# Mutations at the interface between a nanobody and a HEPN domain

The target is a HEPN domain-containing protein from Pseudomonas.

Target sequence: MPVNHADFYDSAITFVEGEASKDSEICYRNSGSRAYYALYHRAKAYLELKGEKILKVESSGSHEALVSTFARRGFKSKSFAESLARLKRFRHECDYNLGVTITRPRLDLYLAETGRLIDMVDRLE

Starting nanobody, numbered sequentially and not by an antibody scheme: QVQLQESGGGLVQPGGSLRLSCAASGSISRFIVFGWYRQPPGKQREWVATILRNGYTSYADSVKGRFAISRDNAKNTVYLQMNDLKPEDTAVYYCNAEDFYSTSWGQGTQVTVSS

Predicted structure:
Amino acid sequence: MPVNHADFYDSAITFVEGEASKDSEICYRNSGSRAYYALYHRAKAYLELKGEKILKVESSGSHEALVSTFARRGFKSKSFAESLARLKRFRHECDYNLGVTITRPRLDLYLAETGRLIDMVDRLE
Amino acid sequence: QVQLQESGGGLVQPGGSLRLSCAASGSISRFIVFGWYRQPPGKQREWVATILRNGYTSYADSVKGRFAISRDNAKNTVYLQMNDLKPEDTAVYYCNAEDFYSTSWGQGTQVTVSS
């Protein structure tokens, strides 16, 4: 595979840390977007490994189908689904809502939550 | 709703130190994140530091090595220790709190670094 979920997360961190990082709105937005896709790909790969069917319908629901699949599995997976939905909404804000200011502490909260969810997915029954 | 109350600002000579405090009260989420911002005279508000509940911290490049953010989770209080202060650190300093549902700001406290 040319890339994996960790490459997306590393990219998210690179936008806001390191010597060349800039404390700017576009960097924050790119960071949040890449972090979400790290989680998305990690969660999707986990379900595929478990043999779960994720999507039977059209593209308008691909992210929503992923959330719904976890929501149906059990109470730990339902909590994970709620967190995934929050990150999905944050990514949408980063990519599409040009009128909102993303504060750095808000981004840091979502980066940490994304990392935590990536690390915990193997413990979802 | 989180309410934030700041204190500790003042006038200090270059090279001096100050410690800002920010007391948080109200409905405080287990995911609460605190940050400090500052607004220099005539400039836009800029990020200074973040601290997560688990103690992870991050800093703007301009303050790394001089400023330290910390928190006392039992008291719901966040601190900004500012060392080796410079005239360019002169600003109103704002406490910021974030959770998944809301953003809160303090009223600000003035820090003036003047020779």

All structures and changes in binding described here are computed predictions, with none measured in the laboratory.

## CDR2 and CDR3

The first mutant is Y56D+F100L. The binder's Tyr56, in CDR2, hydrogen-bonds to target Glu17, and Phe100, in CDR3, rests against target Arg86, Leu109, Tyr110 and Glu113. In a word, predicted binding is worse, so the starting sequence remains the working design. Asp56 finds no steady partner, and Leu100 reaches only Arg86 and Leu109, although the binder's Tyr101 now also meets Arg86. Leucine may cover this broad patch less well than a ring, but the pair cannot separate the two effects.

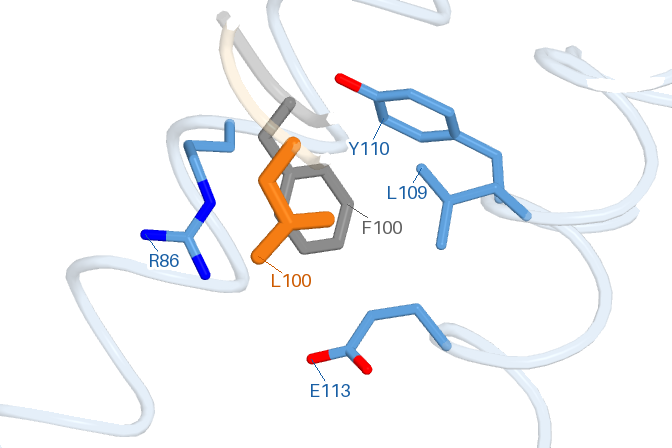
F100L beside target Arg86, Leu109, Tyr110 and Glu113, with the old side chain gray, the new one orange and target residues blue. In every panel, a dashed line is a polar contact in that particular model; a bond that most other predictions lack is treated as absent in the text.

S58D+N96V changes Ser58, which hydrogen-bonds to target Asp108, and Asn96, which grazes target Thr103 and Pro105. Predicted affinity goes down. Asp58 forms a salt bridge with target Arg104 but also brings its negative charge close to Asp108, and that repulsion may outweigh the gain. Val96 only brushes Pro105, while framework Tyr37 picks up Thr103.

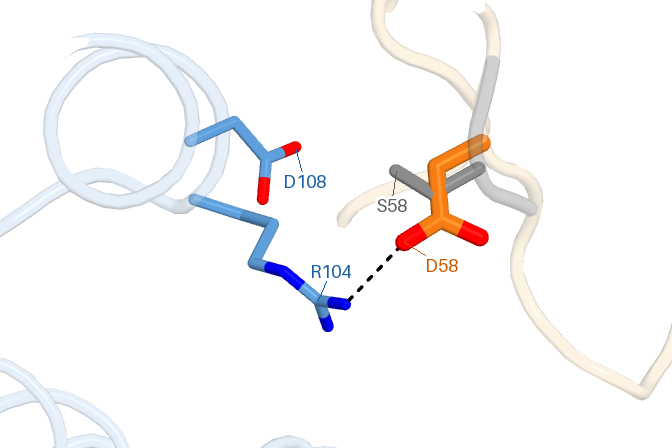
S58D beside target Arg104 and Asp108.

E98A shortens a CDR3 glutamate that hydrogen-bonds to target Thr103 and lies against Pro105 and Arg106. In the prediction, this mutant badly underperforms the working design. It has no reliable binding pose, probably because a methyl group supplies neither the hydrogen bond nor the reach of glutamate.

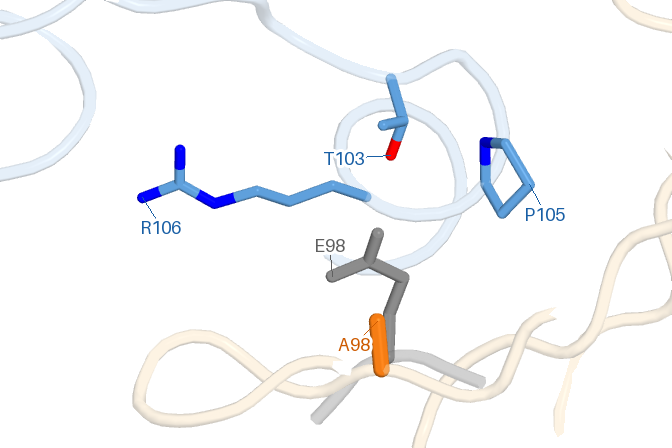
E98A overlaid on the earlier pose, with target Thr103, Pro105 and Arg106.

N96F+F100L puts a ring in place of Asn96, at the edge of target Thr103 and Pro105, and removes the ring that spans Arg86, Leu109, Tyr110 and Glu113. The computed result is parity, and neither mutation is kept. Phe96 packs against Pro105, and Leu100 holds all the old partners except Glu113. The binder's Ile32 and Tyr56 gain packing on target Leu109 and Glu17, respectively, but Val33 loses Pro105, Trp47 loses Asp23, and Tyr37 loses its hydrogen bond to the Arg104 backbone. These gains and losses may cancel.

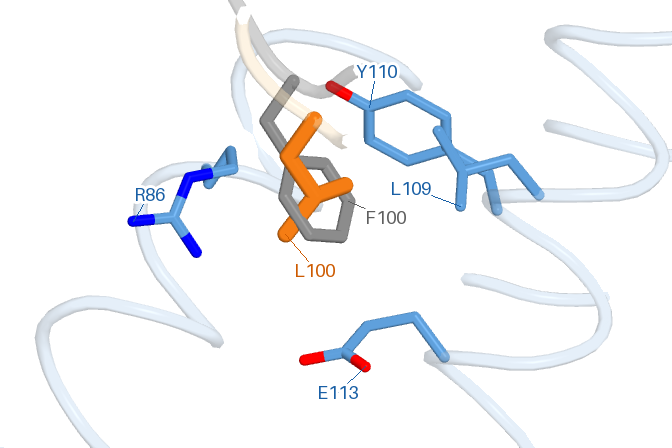
F100L beside target Arg86, Leu109, Tyr110 and Glu113.

## The helix face bearing target Pro105, Asp108 and Leu109

T50Q+D99G alters Thr50 in CDR2, which sits against target Pro105 and hydrogen-bonds to Asp108, and Asp99 in CDR3, which grazes target Leu109. The prediction gives a large advantage to the working design, and the mutant cannot be placed with confidence. Glutamine may be too long for the threonine's site, or glycine may loosen CDR3.

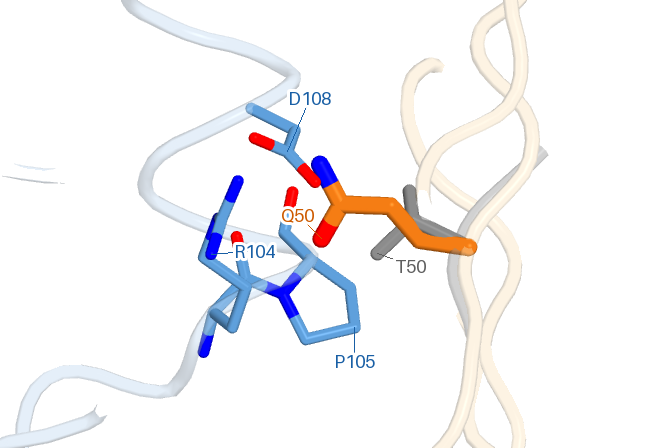
T50Q overlaid on the earlier pose, with target Arg104, Pro105 and Asp108.

V33F+S58L enlarges both Val33, the CDR1 residue touching target Pro105 and Leu109, and Ser58, a partner of target Asp108. The predicted verdict is a severely impaired binder. No dependable pose emerges, and crowding against the helix at either position could be responsible.

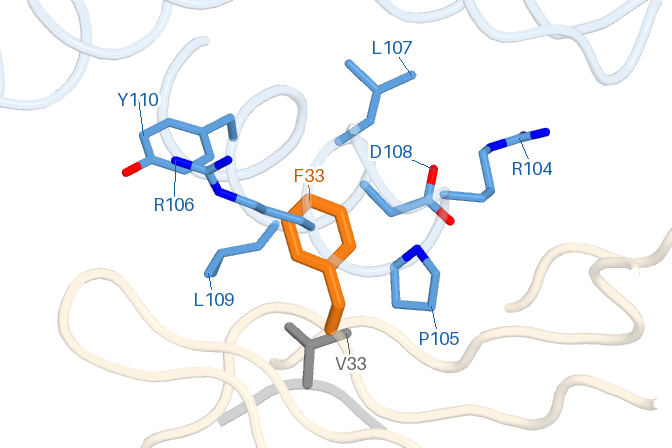
V33F overlaid on the earlier pose, with the target stretch from Arg104 to Tyr110.

S58Y alone replaces the serine that hydrogen-bonds to target Asp108. Predicted binding is best summed up as far worse. The complex becomes uncertain even though tyrosine retains a hydroxyl, which suggests that the ring is too bulky or carries that group too far out.

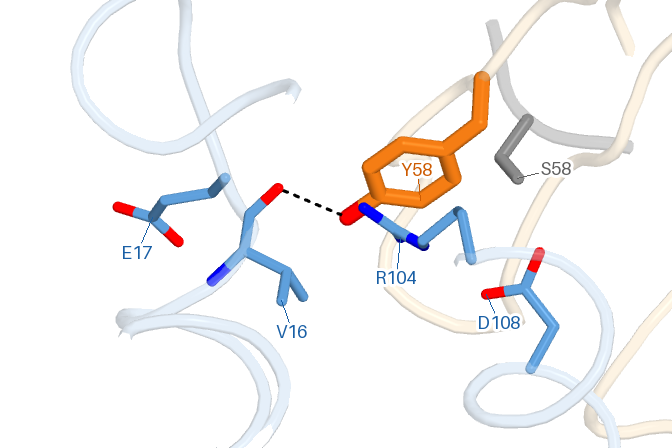
S58Y with target Val16, Glu17, Arg104 and Asp108.

I32P changes a CDR1 residue that has no steady contact with the target. Predicted affinity stays flat, and the mutation is not adopted. Pro32 reaches target Leu109, while framework Trp47 loses target Asp23. The loop appears to tolerate proline's rigidity without profiting from it.

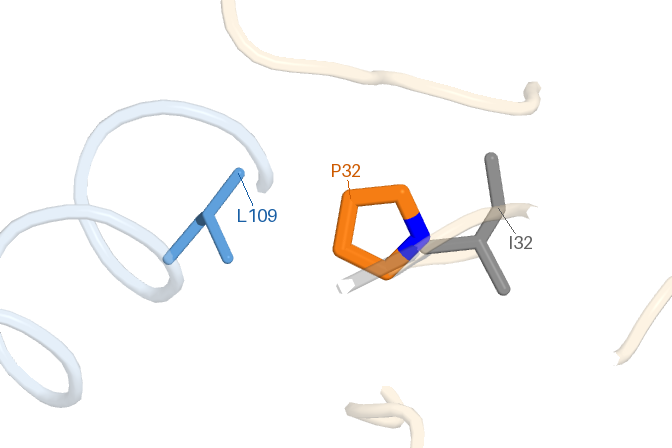
I32P beside target Leu109.

## CDR1 and its neighbouring loops

V33A+Y56D trims Val33, which touches target Pro105 and Leu109, and replaces Tyr56, the partner of target Glu17. This mutant is predicted to outperform the working design and takes its place. Ala33 keeps only Pro105, and Asp56 has no steady contact. However, the binder's Ile32 now meets Leu109, and its framework residues Tyr37 and Trp105 both pack against target Thr103. The nanobody may sit a little differently, though neither mutation can be credited from this pair alone.

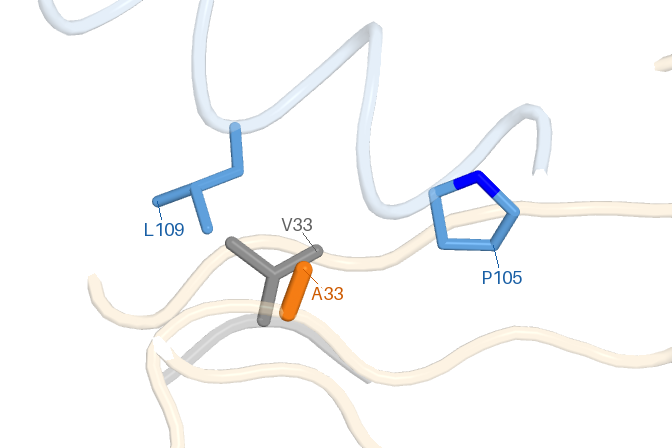
V33A beside target Pro105 and Leu109.

L52W+E98L changes Leu52 in CDR2, which leans on target Asp108, and Glu98, which engages target Thr103, Pro105 and Arg106. The modelled result is a heavy loss relative to the working design, with no trustworthy pose. Leucine cannot hydrogen-bond to Thr103, so a loss at position 98 would fit the alanine result and leave the effect of tryptophan unknown.

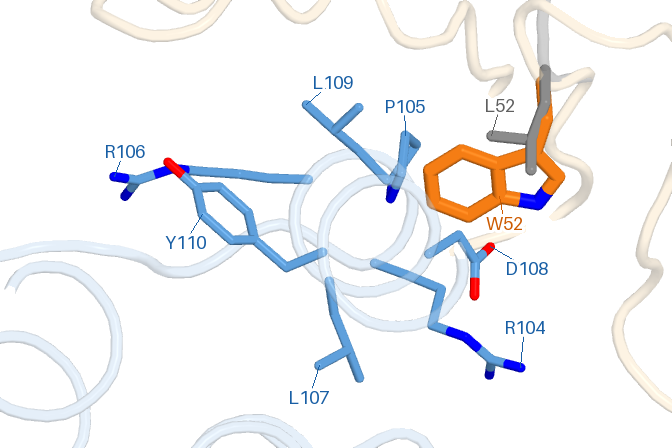
L52W overlaid on the earlier pose, with the target stretch from Arg104 to Tyr110.

A33V restores valine where alanine touches only target Pro105. The predicted advantage goes to the mutant, which becomes the working design. Val33 bridges Pro105 and Leu109 again as the binder's Ile32 releases Leu109, so its two extra methyl groups probably fill the space better. Y56D is now the only difference from the start, which isolates it as favorable and points to F100L as the liability in the first mutant.

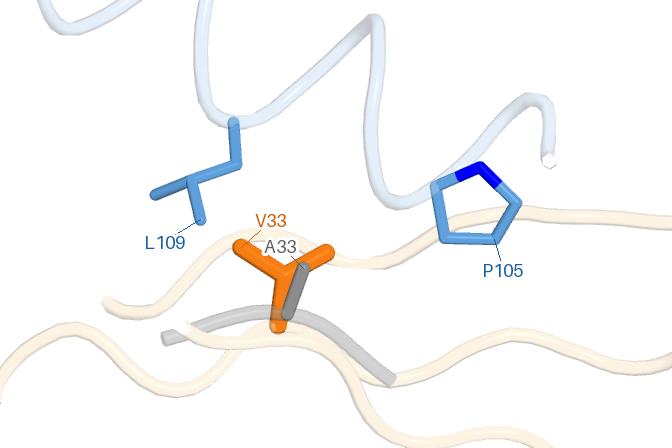
A33V beside target Pro105 and Leu109.

S58P+E98R replaces Ser58, which by now only grazes target Arg104 and Asp108, and reverses the charge of Glu98, beside target Thr103, Pro105 and Arg106. The computed verdict is a greatly weakened binder. No convincing pose is found. Arg98 would plausibly be repelled by Arg106, and proline could also distort the strand at position 58.

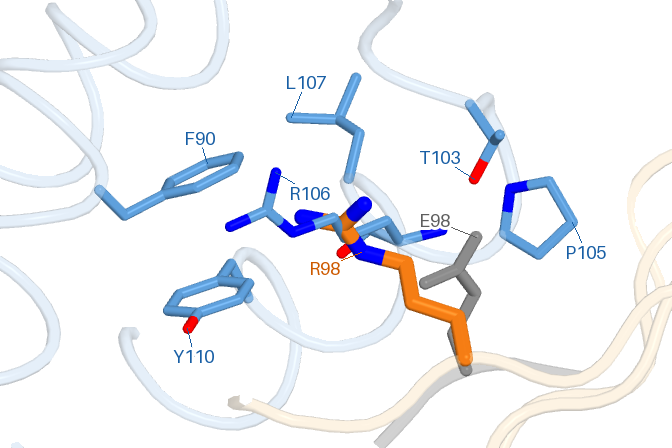
E98R overlaid on the earlier pose, with target Phe90, Thr103, Pro105, Arg106, Leu107 and Tyr110.

## The rim and centre of the interface

D99T changes the CDR3 aspartate that lightly touches target Leu109. Predicted binding comes out worse. Thr99 touches Leu109 just as lightly, and the binder's Tyr101 gains packing on target Arg86, so the contacts do not explain the decline. Aspartate may help to shape the loop.

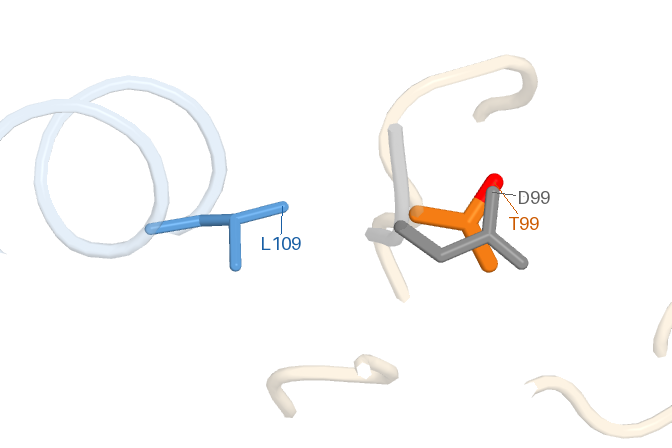
D99T beside target Leu109.

R53Y replaces a CDR2 arginine that has no steady partner on the target. Predicted affinity falls sharply. Tyr53 packs against target Ala112, a new contact that does not itself account for the loss. The arginine's charge may matter at longer range, or the ring may shift how the nanobody sits.

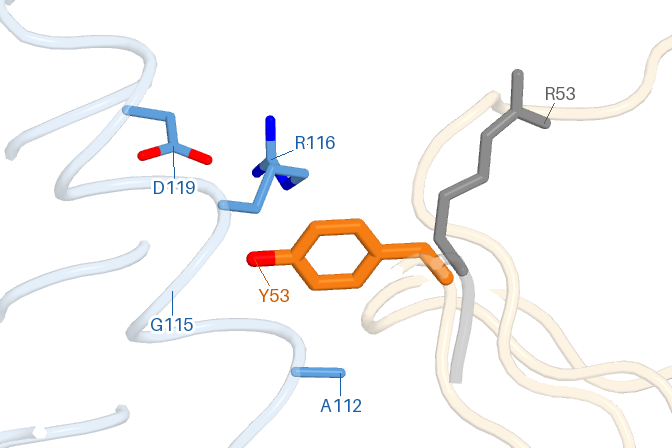
R53Y with the earlier binder overlaid on the new pose, beside target Ala112, Gly115, Arg116 and Asp119.

Y101T removes a CDR3 ring that only brushes target Arg86. The mutant is expected to perform like the working design and is not carried forward. Thr101 makes no steady contact, suggesting that the tyrosine contributes little.

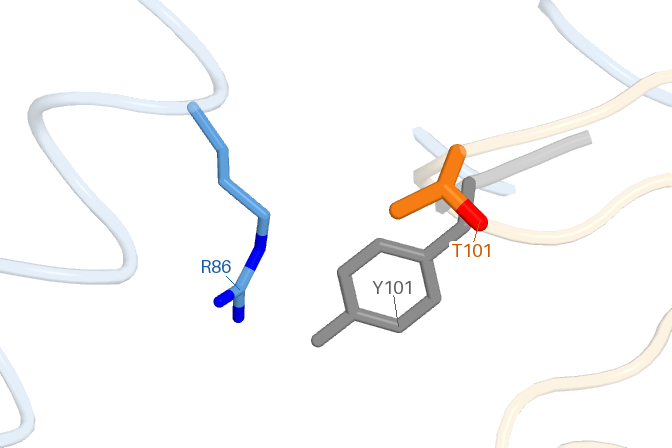
Y101T near target Arg86.

E98Q exchanges a carboxylate for an amide at the residue that hydrogen-bonds to target Thr103 and packs against Pro105 and Arg106. The computed result is a large loss against the working design, and the pose is uncertain. Glutamine is nearly the same size and can still form hydrogen bonds, so the negative charge near Arg106 is probably what counts. This reading also fits the alanine, leucine and arginine mutants.

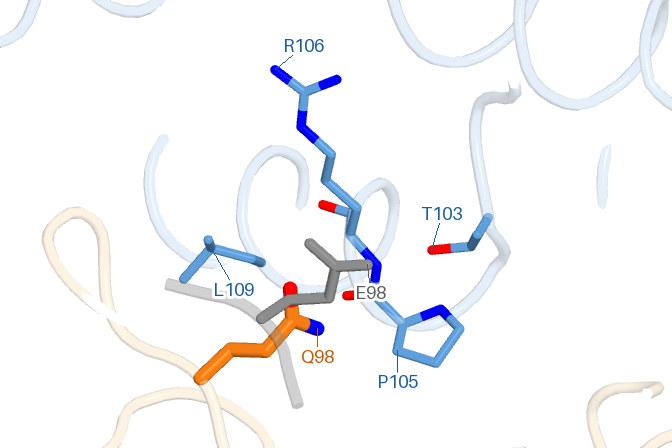
E98Q with target Thr103, Pro105, Arg106 and Leu109.

V33I adds one carbon to the valine lying against target Pro105 and Leu109. The prediction strongly favors the working design, and the mutant has no well-defined pose. The space seems tightly bounded: alanine underfills it, valine fits, and isoleucine, perhaps like phenylalanine earlier, overfills it.

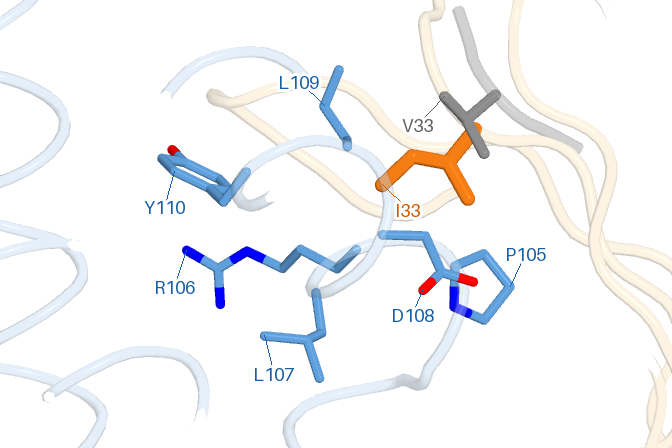
V33I overlaid on the earlier pose, with the target stretch from Pro105 to Tyr110.

## The complex as a whole

The best design carries Y56D alone. It is predicted to bind far better than the start, with a confidently modelled interface. Asp56 has no steady contact with the target, so the contacts do not directly explain the gain. Giving up the tyrosine's tie to target Glu17 may let the framework settle against Thr103.

Final sequence: QVQLQESGGGLVQPGGSLRLSCAASGSISRFIVFGWYRQPPGKQREWVATILRNGDTSYADSVKGRFAISRDNAKNTVYLQMNDLKPEDTAVYYCNAEDFYSTSWGQGTQVTVSS

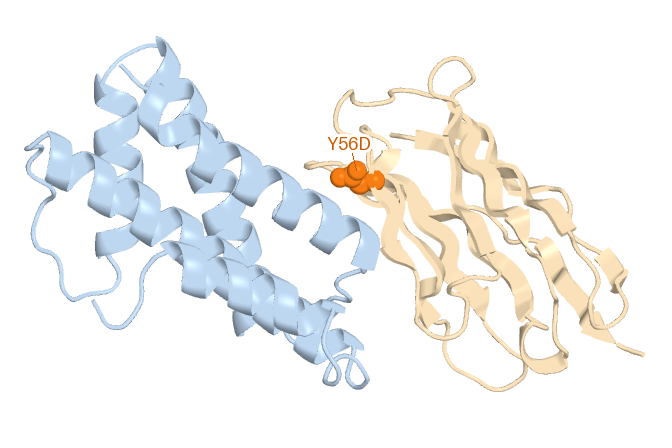
The final complex, with the target pale blue, the binder pale orange and the side chain changed by Y56D as orange spheres.

The predictions favor a binder that fits closely around target Thr103 and the helix that follows it. Glu98 offers an acidic side chain to Thr103 and Arg106, and Val33 places a small branched one against Pro105 and Leu109. Phe100 appears best left aromatic, covering target Arg86, Leu109, Tyr110 and Glu113. Target Asp108 is met by the short hydroxyl side chain of Thr50 and the aliphatic Leu52. In the framework, Tyr37 hydrogen-bonds to the backbone of target Arg104, Trp47 packs against Arg104 and Pro105, and the binder's Trp105 rests on Thr103, although none of these three is tested by mutation.

At the binder's rim, the predictions favor aspartate over tyrosine at 56 and the retention of Arg53 and Asp99, while positions 32 and 101 each tolerate the one change tried. They argue against removing the charge at 98, exceeding the size of valine at 33, or placing a bulky or acidic residue at 58 beside target Asp108.